Client: The target is a bacterial RusA family crossover junction endodeoxyribonuclease.

Target sequence: MKIVVNDIPPSNNQFIGRNKIWEYQDYKKTWHWLIKSAIKNKPKEPYEKAIVKITYHFADNIRRDPDNYSGKMILDPLVHERIIADDSFKNISLVLGATFGNKHKKIEIEITEV

Starting minibinder sequence: SPQEIAEDYAQYMEESKPDDYEVEVTAEVPEADDYFTIIAKIEYLDDNGNVVASNTITINFRFDDQ

Co-folded model of the target and the binder:
């Protein structure tokens, strides 16, 4: 299945520092709402084994490191909405990719049952 | 509509509040070219109605077949 959201979650670096707990919780709730709103169809049962591919389409050419875009704010909603059974190594293989210089930013999430 | 989407987001964020706080969310949609943006101010209130924390979140949408 494929999920498209016309935004990109903030870098993990944005939440390093003092007094970030409220901001982090607000972004977690926001991204849960975005993912839930973008799900067209759910499987009858959550996938026990899956490949989760997240592709970040940036609207600029600024350097980004994959470890700052690990997909935590995407994976947690996928578990909560019962798309995947869990986001552990026992349940998923995570694939991260990026493109740059796009007119508009978005993410594409591809979930393939294994 | 964009405004209905912004209202749904604001309601979701208010309903997801921590137990010890009230949450007020103001969400607006400025005019945009080929996408729309929700700008939301999220305020956390104590028992006296004082704002003790706030955050501004910008959510970007693009009109397509959604």
């Amino acid at each position: 299945m494929k999920i498209v959201v016309n935004d990109i979650p903030p870098s993990n670096n944005q939440f390093i520092g003092r007094n970030k707990i409220w901001e982090y919780q607000d972004y977690k709730k926001t991204w849960h709402w975005l993912i839930k709103s973008a799900i067209k169809n759910k499987p009858k049962e959550p996938y026990e084994k899956a490949i989760v591919k997240i592709t970040y389409h940036f609207a600029d050419n600024i350097r980004r490191d994959p470890d700052n875009y690990s997909g935590k704010m995407i994976l947690d909603p996928l578990v909560h909405e019962r798309i995947i059974a869990d986001d552990s190594f026992k349940n998923i293989s995570l694939v991260l990719g990026a493109t740059f210089g796009n007119k508009h930013k978005k993410i594409e999430i591809e979930i393939t049952e294994v | 509509s964009p405004q209905e989407i912004a209202e749904d987001y604001a309601q979701y964020m208010e309903e997801s509040k921590p137990d010890d706080y009230e949450v007020e969310v103001t969400a607006e949609v400025p005019e945009a070219d080929d996408y729309f943006t929700i700008i939301a101010k999220i305020e956390y209130l104590d028992d006296n109605g004082n704002v003790v924390a706030s955050n501004t979140i910008t959510i970007n949408f693009r009109f397509d077949d959604q």

Consultant: All structures and binding outcomes here are computed predictions, not experimental measurements.

Client: What happens with S16T and N55I in the binder?

Consultant: The mutant is expected to bind about as well as the starting design, which stays the baseline. In helix 1, T16 keeps serine's packing and backbone hydrogen bond with target K29. On strand 3, I55 still touches target E23 and adds W22, but gives up asparagine's hydrogen bond to target D26. The gain and loss may cancel.

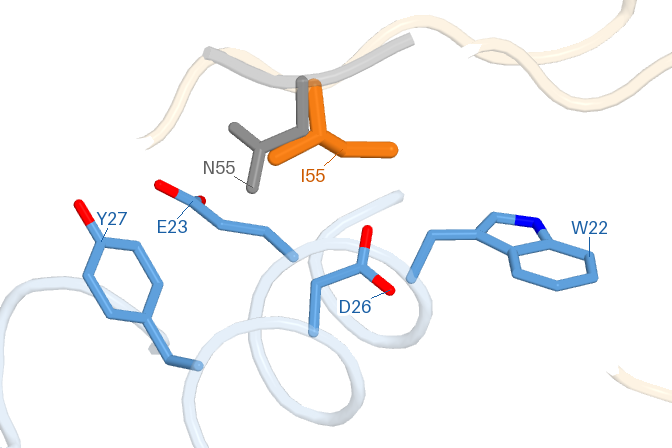
N55I beside target W22, E23, D26 and Y27, with the old side chain gray, the new one orange and target residues blue. Each close-up shows one of several predicted models, with close polar atoms joined by dashes; some don't hold up in repeat predictions, and the text doesn't count them.

Client: How about Y9T with Y21F?

Consultant: That is a far poorer predicted binder. Y9 in helix 1 hydrogen-bonds to target T30 and lies against T30 and W33, whereas the short threonine makes no lasting contact. The binder sits differently, with its loop residue 21 moving from target W22 to K29. Losing the Y9 ring is a plausible cause, but the pair doesn't separate the two mutations.

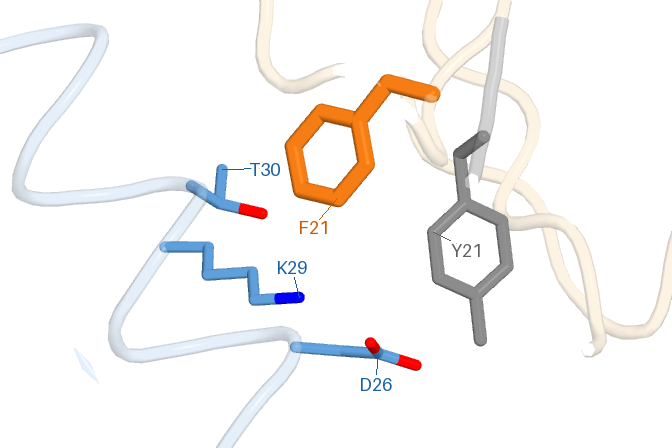
Y21F near target D26, K29 and T30, with the old binder overlaid on the new pose.

Client: What do S16F and K17I do together?

Consultant: This mutant is expected to be a weaker binder. F16 retains serine's contacts with target K29, and the neighboring loop residue 17 loses only a glancing touch on that same lysine. So small a change in contacts doesn't explain the decline.

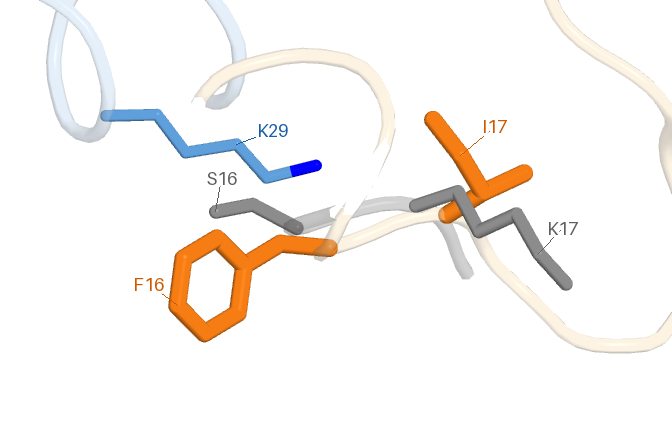
S16F and K17I beside target K29.

Client: And D19T?

Consultant: Predicted binding is essentially unchanged. The mutation removes a negative charge from a binder loop, but neither aspartate nor threonine there settles against the target. The baseline keeps D19.

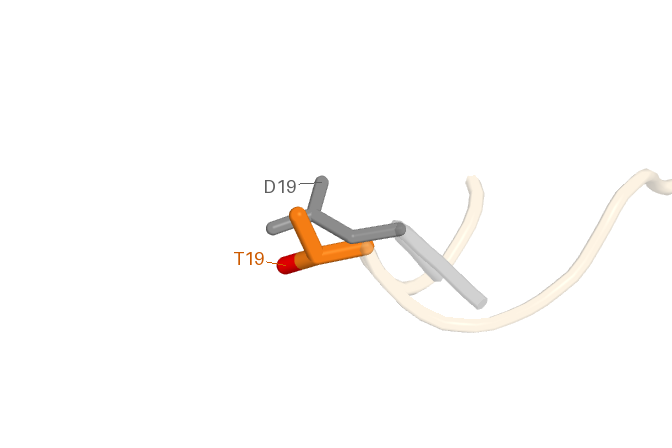
D19T, with no target residue close enough to draw.

Client: What about N60Y and R62H on strand 3?

Consultant: They give a comparable predicted binder and aren't kept. Y60 preserves the backbone hydrogen bond to target D7 and rests against D7 and K105, but loses asparagine's side-chain bond to D7. H62 stays against target N6 and H104 and adds a hydrogen bond to N6. It may be an even trade.

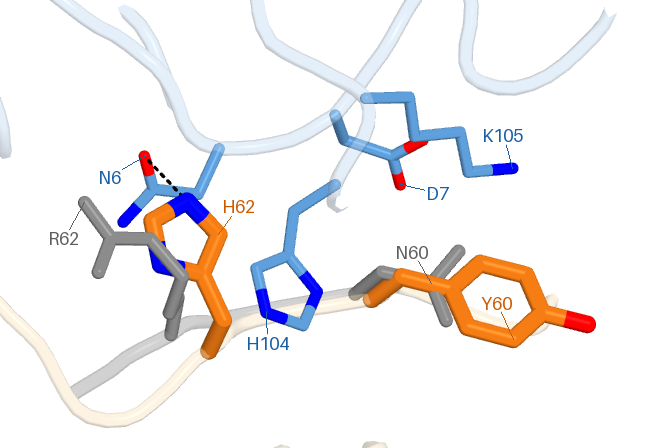
N60Y and R62H with target N6, D7, H104 and K105.

Client: How does Y44L fare?

Consultant: It is expected to be a much weaker binder. From strand 2, Y44 lies against target W22 and D26 and hydrogen-bonds to D26. Leucine has neither the ring nor the hydroxyl, and it ends up by target T30 and W33 as the binder docks differently. That suggests the tyrosine helps fix the binder's orientation.

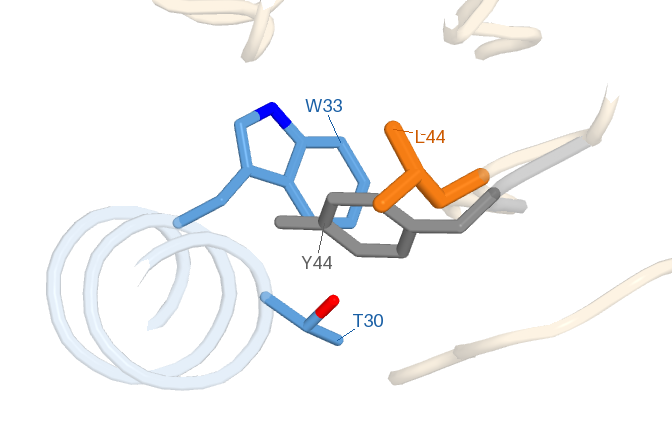
Y44L near target T30 and W33, with the old binder superimposed on the new pose.

Client: What does M13H do in helix 1?

Consultant: It makes a poorer predicted binder. Methionine fits against target D26 and K29, while histidine keeps K29 and exchanges the D26 packing for a hydrogen bond. Nearby, binder Y12 loses its packing and hydrogen bond with K29 and bonds to target H32 instead. The new polar contacts apparently don't make up for the fit that flexible methionine allows.

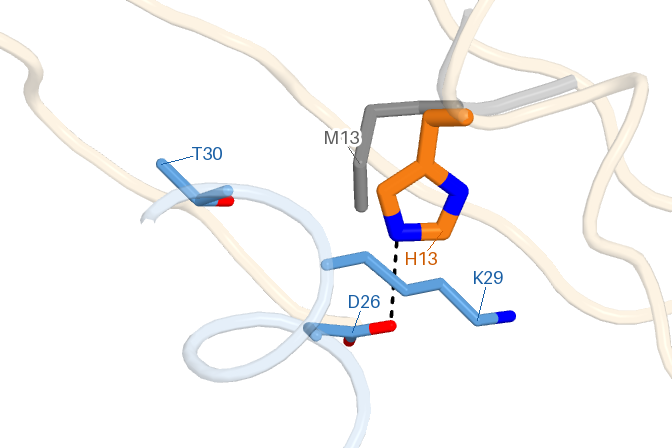
M13H with target D26, K29 and T30.

Client: Suppose the binder carries I57E and R62E?

Consultant: Then it is a far poorer predicted binder. I57 on strand 3 nestles against target D26, Y27 and T30. Glutamate there hydrogen-bonds to T30 and the Y27 backbone, but brings its negative charge close to that of D26. E62 keeps target N6 and loses H104, and hydrogen bonds from binder Y12 to target K29 and binder N60 to target D7 disappear. Repulsion probably contributes, though either mutation could be costly.

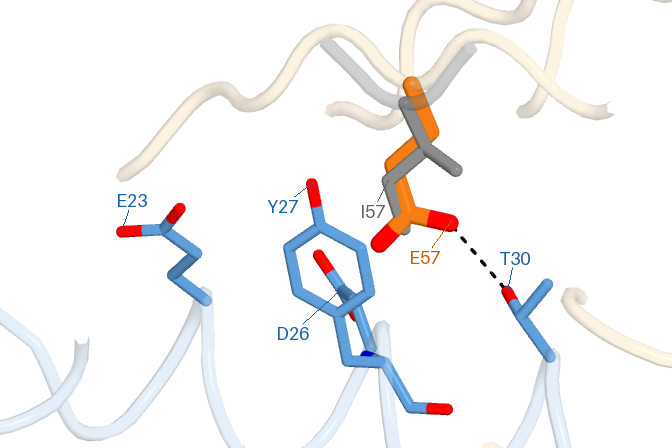
I57E among target E23, D26, Y27 and T30.

Client: What about A27R on the binder's strand 1?

Consultant: This mutant is a better predicted binder and becomes the baseline. Neither alanine nor arginine makes a stable contact with the target, so the contacts don't explain the gain.

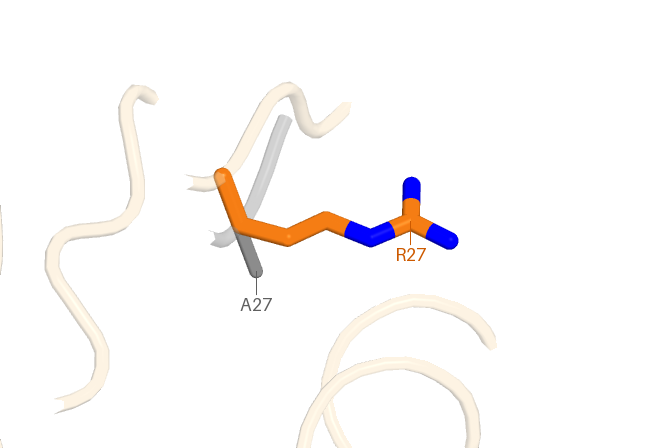
A27R, with no target residue near enough to show.

Client: And I59M on top of that?

Consultant: It is expected to be a stronger binder, so M59 joins R27 in the baseline. Isoleucine at this strand 3 position touches target T30 and L34, and methionine reaches W33 as well. Its longer, flexible side chain seems to fit this largely nonpolar patch more fully. Meanwhile, binder N55 loses its hydrogen bond to target D26.

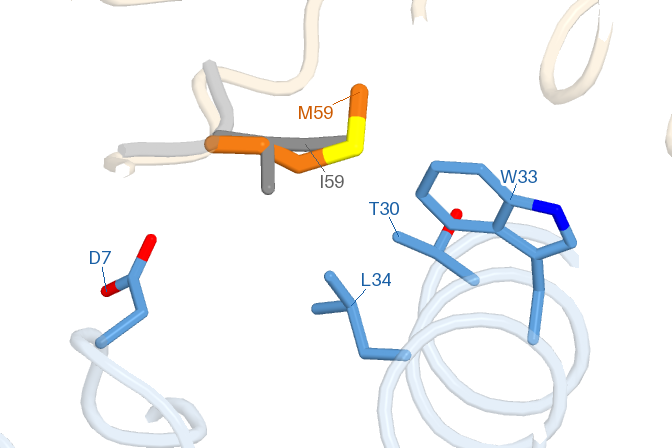
I59M with target D7, T30, W33 and L34.

Client: What do S16T and N55I do on this baseline?

Consultant: Now they give a better predicted binder, and both are carried forward. T16 again preserves the contacts with target K29, and I55 adds target W22 to E23, although a hydrogen bond from binder D8 to target W33 goes. This time N55 has no bond to target D26 to give up, so the extra packing may come more cheaply. Neither mutation is isolated, however.

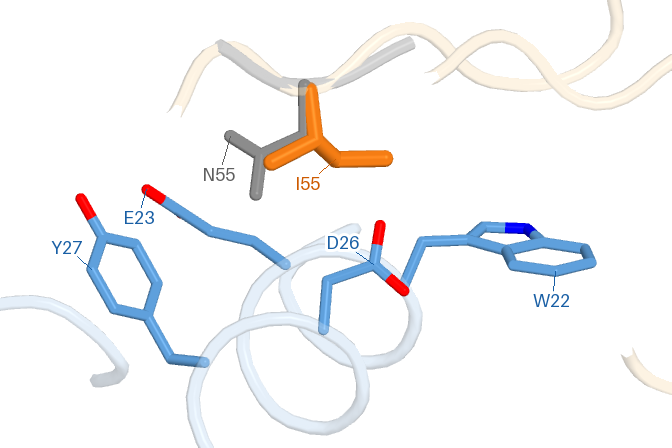
N55I next to target W22, E23, D26 and Y27.

Client: How does the binder respond to D19T with T26D?

Consultant: It is expected to be a far weaker binder. Neither its loop position 19 nor its strand 1 position 26 holds a target contact before or after. Elsewhere, binder P18 and Y21 come away from target W22, and binder D34 loses its hydrogen bond to target H104, while binder I42 picks up target D26. The harm looks indirect, perhaps through altered loop shapes.

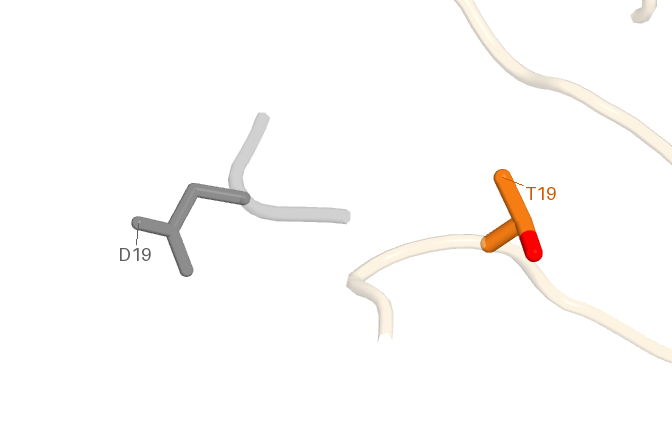
D19T, with the old binder laid over the new pose and no target residue within drawing range.

Client: And V29I in the binder?

Consultant: That is neither a better nor a poorer predicted binder, so V29 stays. This loop position has no steady contact with either side chain, and the extra carbon presumably finds nothing on the target to rest against.

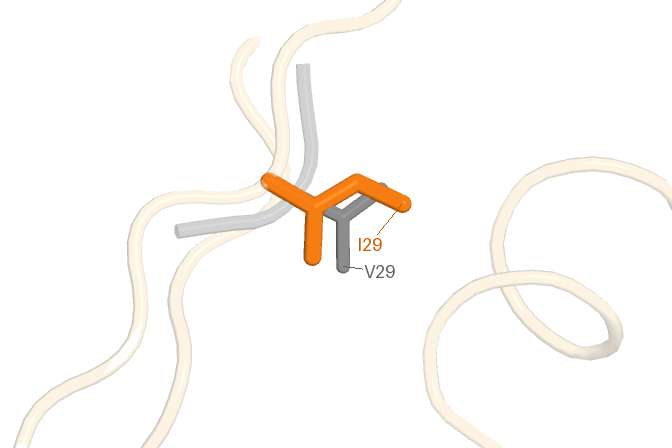
V29I, with no target residue close enough to appear.

Client: What comes of F61K?

Consultant: A much poorer predicted binder. Like phenylalanine, lysine on strand 3 lies against target W33 and L34, but a charged chain is probably a poor substitute for a ring on that hydrophobic surface. Binder D34 and R62 also lose their contacts with target H104, though binder D8 regains its bond to W33.

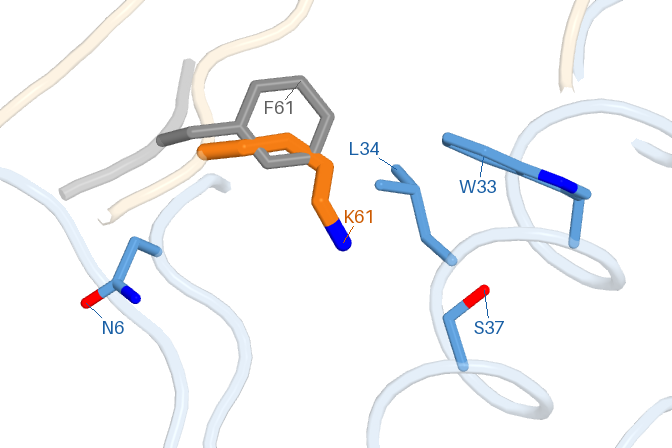
F61K with target N6, W33, L34 and S37.

Client: What about R62Q alone?

Consultant: The mutant is expected to be a weaker binder. Glutamine keeps target N6 but no longer reaches H104, which binder Y35 now touches. Arginine may suit the site by lying along the histidine ring. That fits the earlier pairs, where H62 keeps H104 and predicted binding holds, while E62 loses it and predicted binding falls.

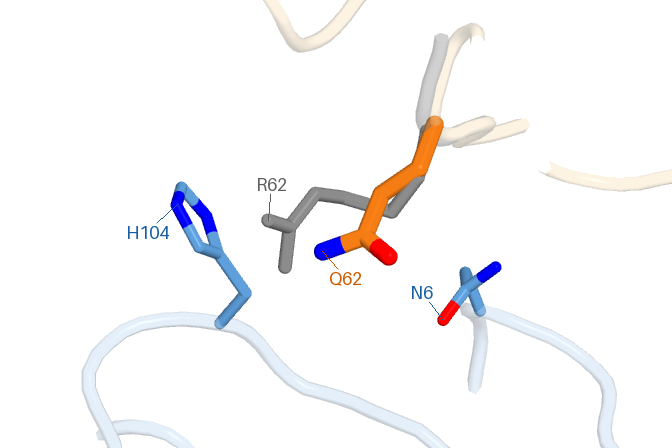
R62Q beside target N6 and H104.

Client: How does F61L compare with the baseline?

Consultant: It is a poorer predicted binder. Leucine holds on to target W33 but loses L34. Binder R62 also leaves target H104, while binder Y35 gains that contact and binder D8 bonds to W33. Taken with F61K, this suggests the position needs phenylalanine's breadth as well as its nonpolar character.

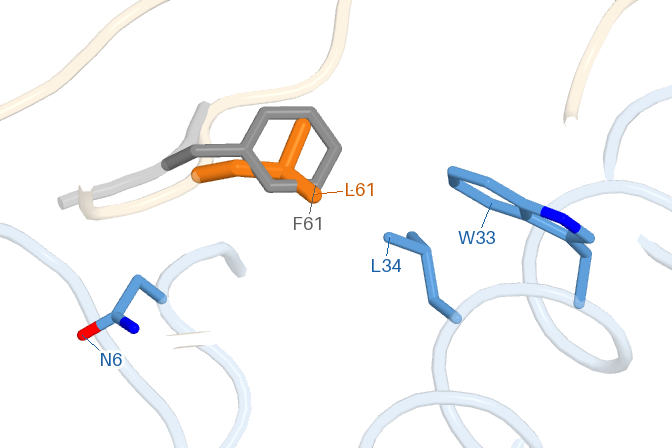
F61L with target N6, W33 and L34.

Client: And the binder's T26D by itself?

Consultant: It is expected to bind about as strongly as the baseline and isn't adopted. The position still has no lasting target contact, and binder I42 gains one with the target's own D26. Since D19T alone is also neutral, the large loss may need both mutations, although that D19T result comes from an earlier baseline.

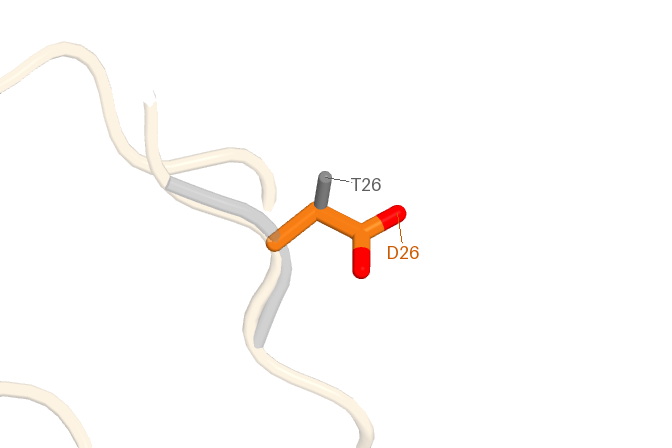
T26D, with no target residue near enough to draw.

Client: What does Y9L do?

Consultant: The result is a far poorer predicted binder. Tyrosine lies against target T30 and W33 and hydrogen-bonds to T30. With leucine, the binder can't be placed reliably, so its new contacts are unknown. Both this and the mutant carrying Y9T suggest that the ring, the hydroxyl or both help anchor helix 1.

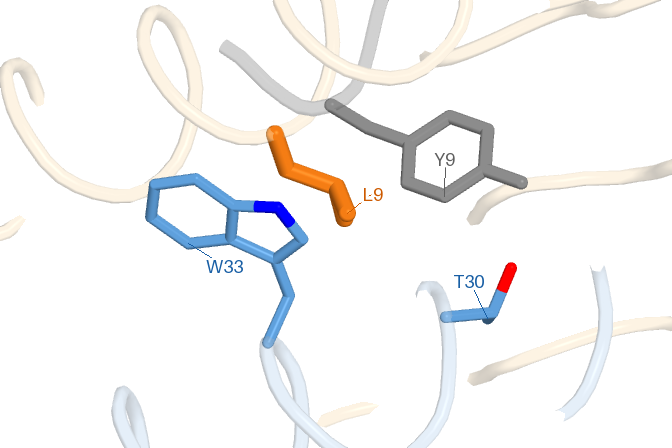
Y9L with target T30 and W33.

Client: Which design comes out best overall?

Consultant: The one with S16T, A27R, N55I and I59M. It is a far better predicted binder than the start, and its interface is modelled with confidence.

Final sequence: SPQEIAEDYAQYMEETKPDDYEVEVTREVPEADDYFTIIAKIEYLDDNGNVVASITITMNFRFDDQ

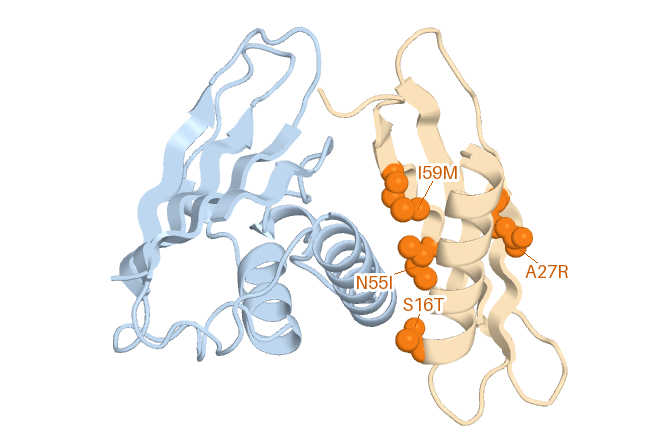
The whole final complex, with the target pale blue, the binder pale orange and side chains that differ from the start as orange spheres.

Client: So what does this target want from a binder?

Consultant: The predictions favor broad, mostly nonpolar coverage of the target's helical surface from W22 to L34, anchored by tyrosines that both pack and hydrogen-bond. Binder Y9 serves target T30 and W33, and binder Y44 serves target W22 and D26. Along strand 3, they favor isoleucine at 55 and 57, flexible methionine at 59 and a large ring at 61. Methionine also suits binder position 13, and a small side chain appears sufficient at 16. Against the target's loops, binder residue 60 bonds to D7 through its backbone, and residue 62 does best when it reaches H104. Binder R27 is favored without an evident contact.

They disfavor shrinking the aromatic anchors, putting a charge against target W33 and L34, and probably placing an acid beside target D26. They also argue against trading good packing for a new hydrogen bond, or assuming that mutations harmless on their own stay harmless together.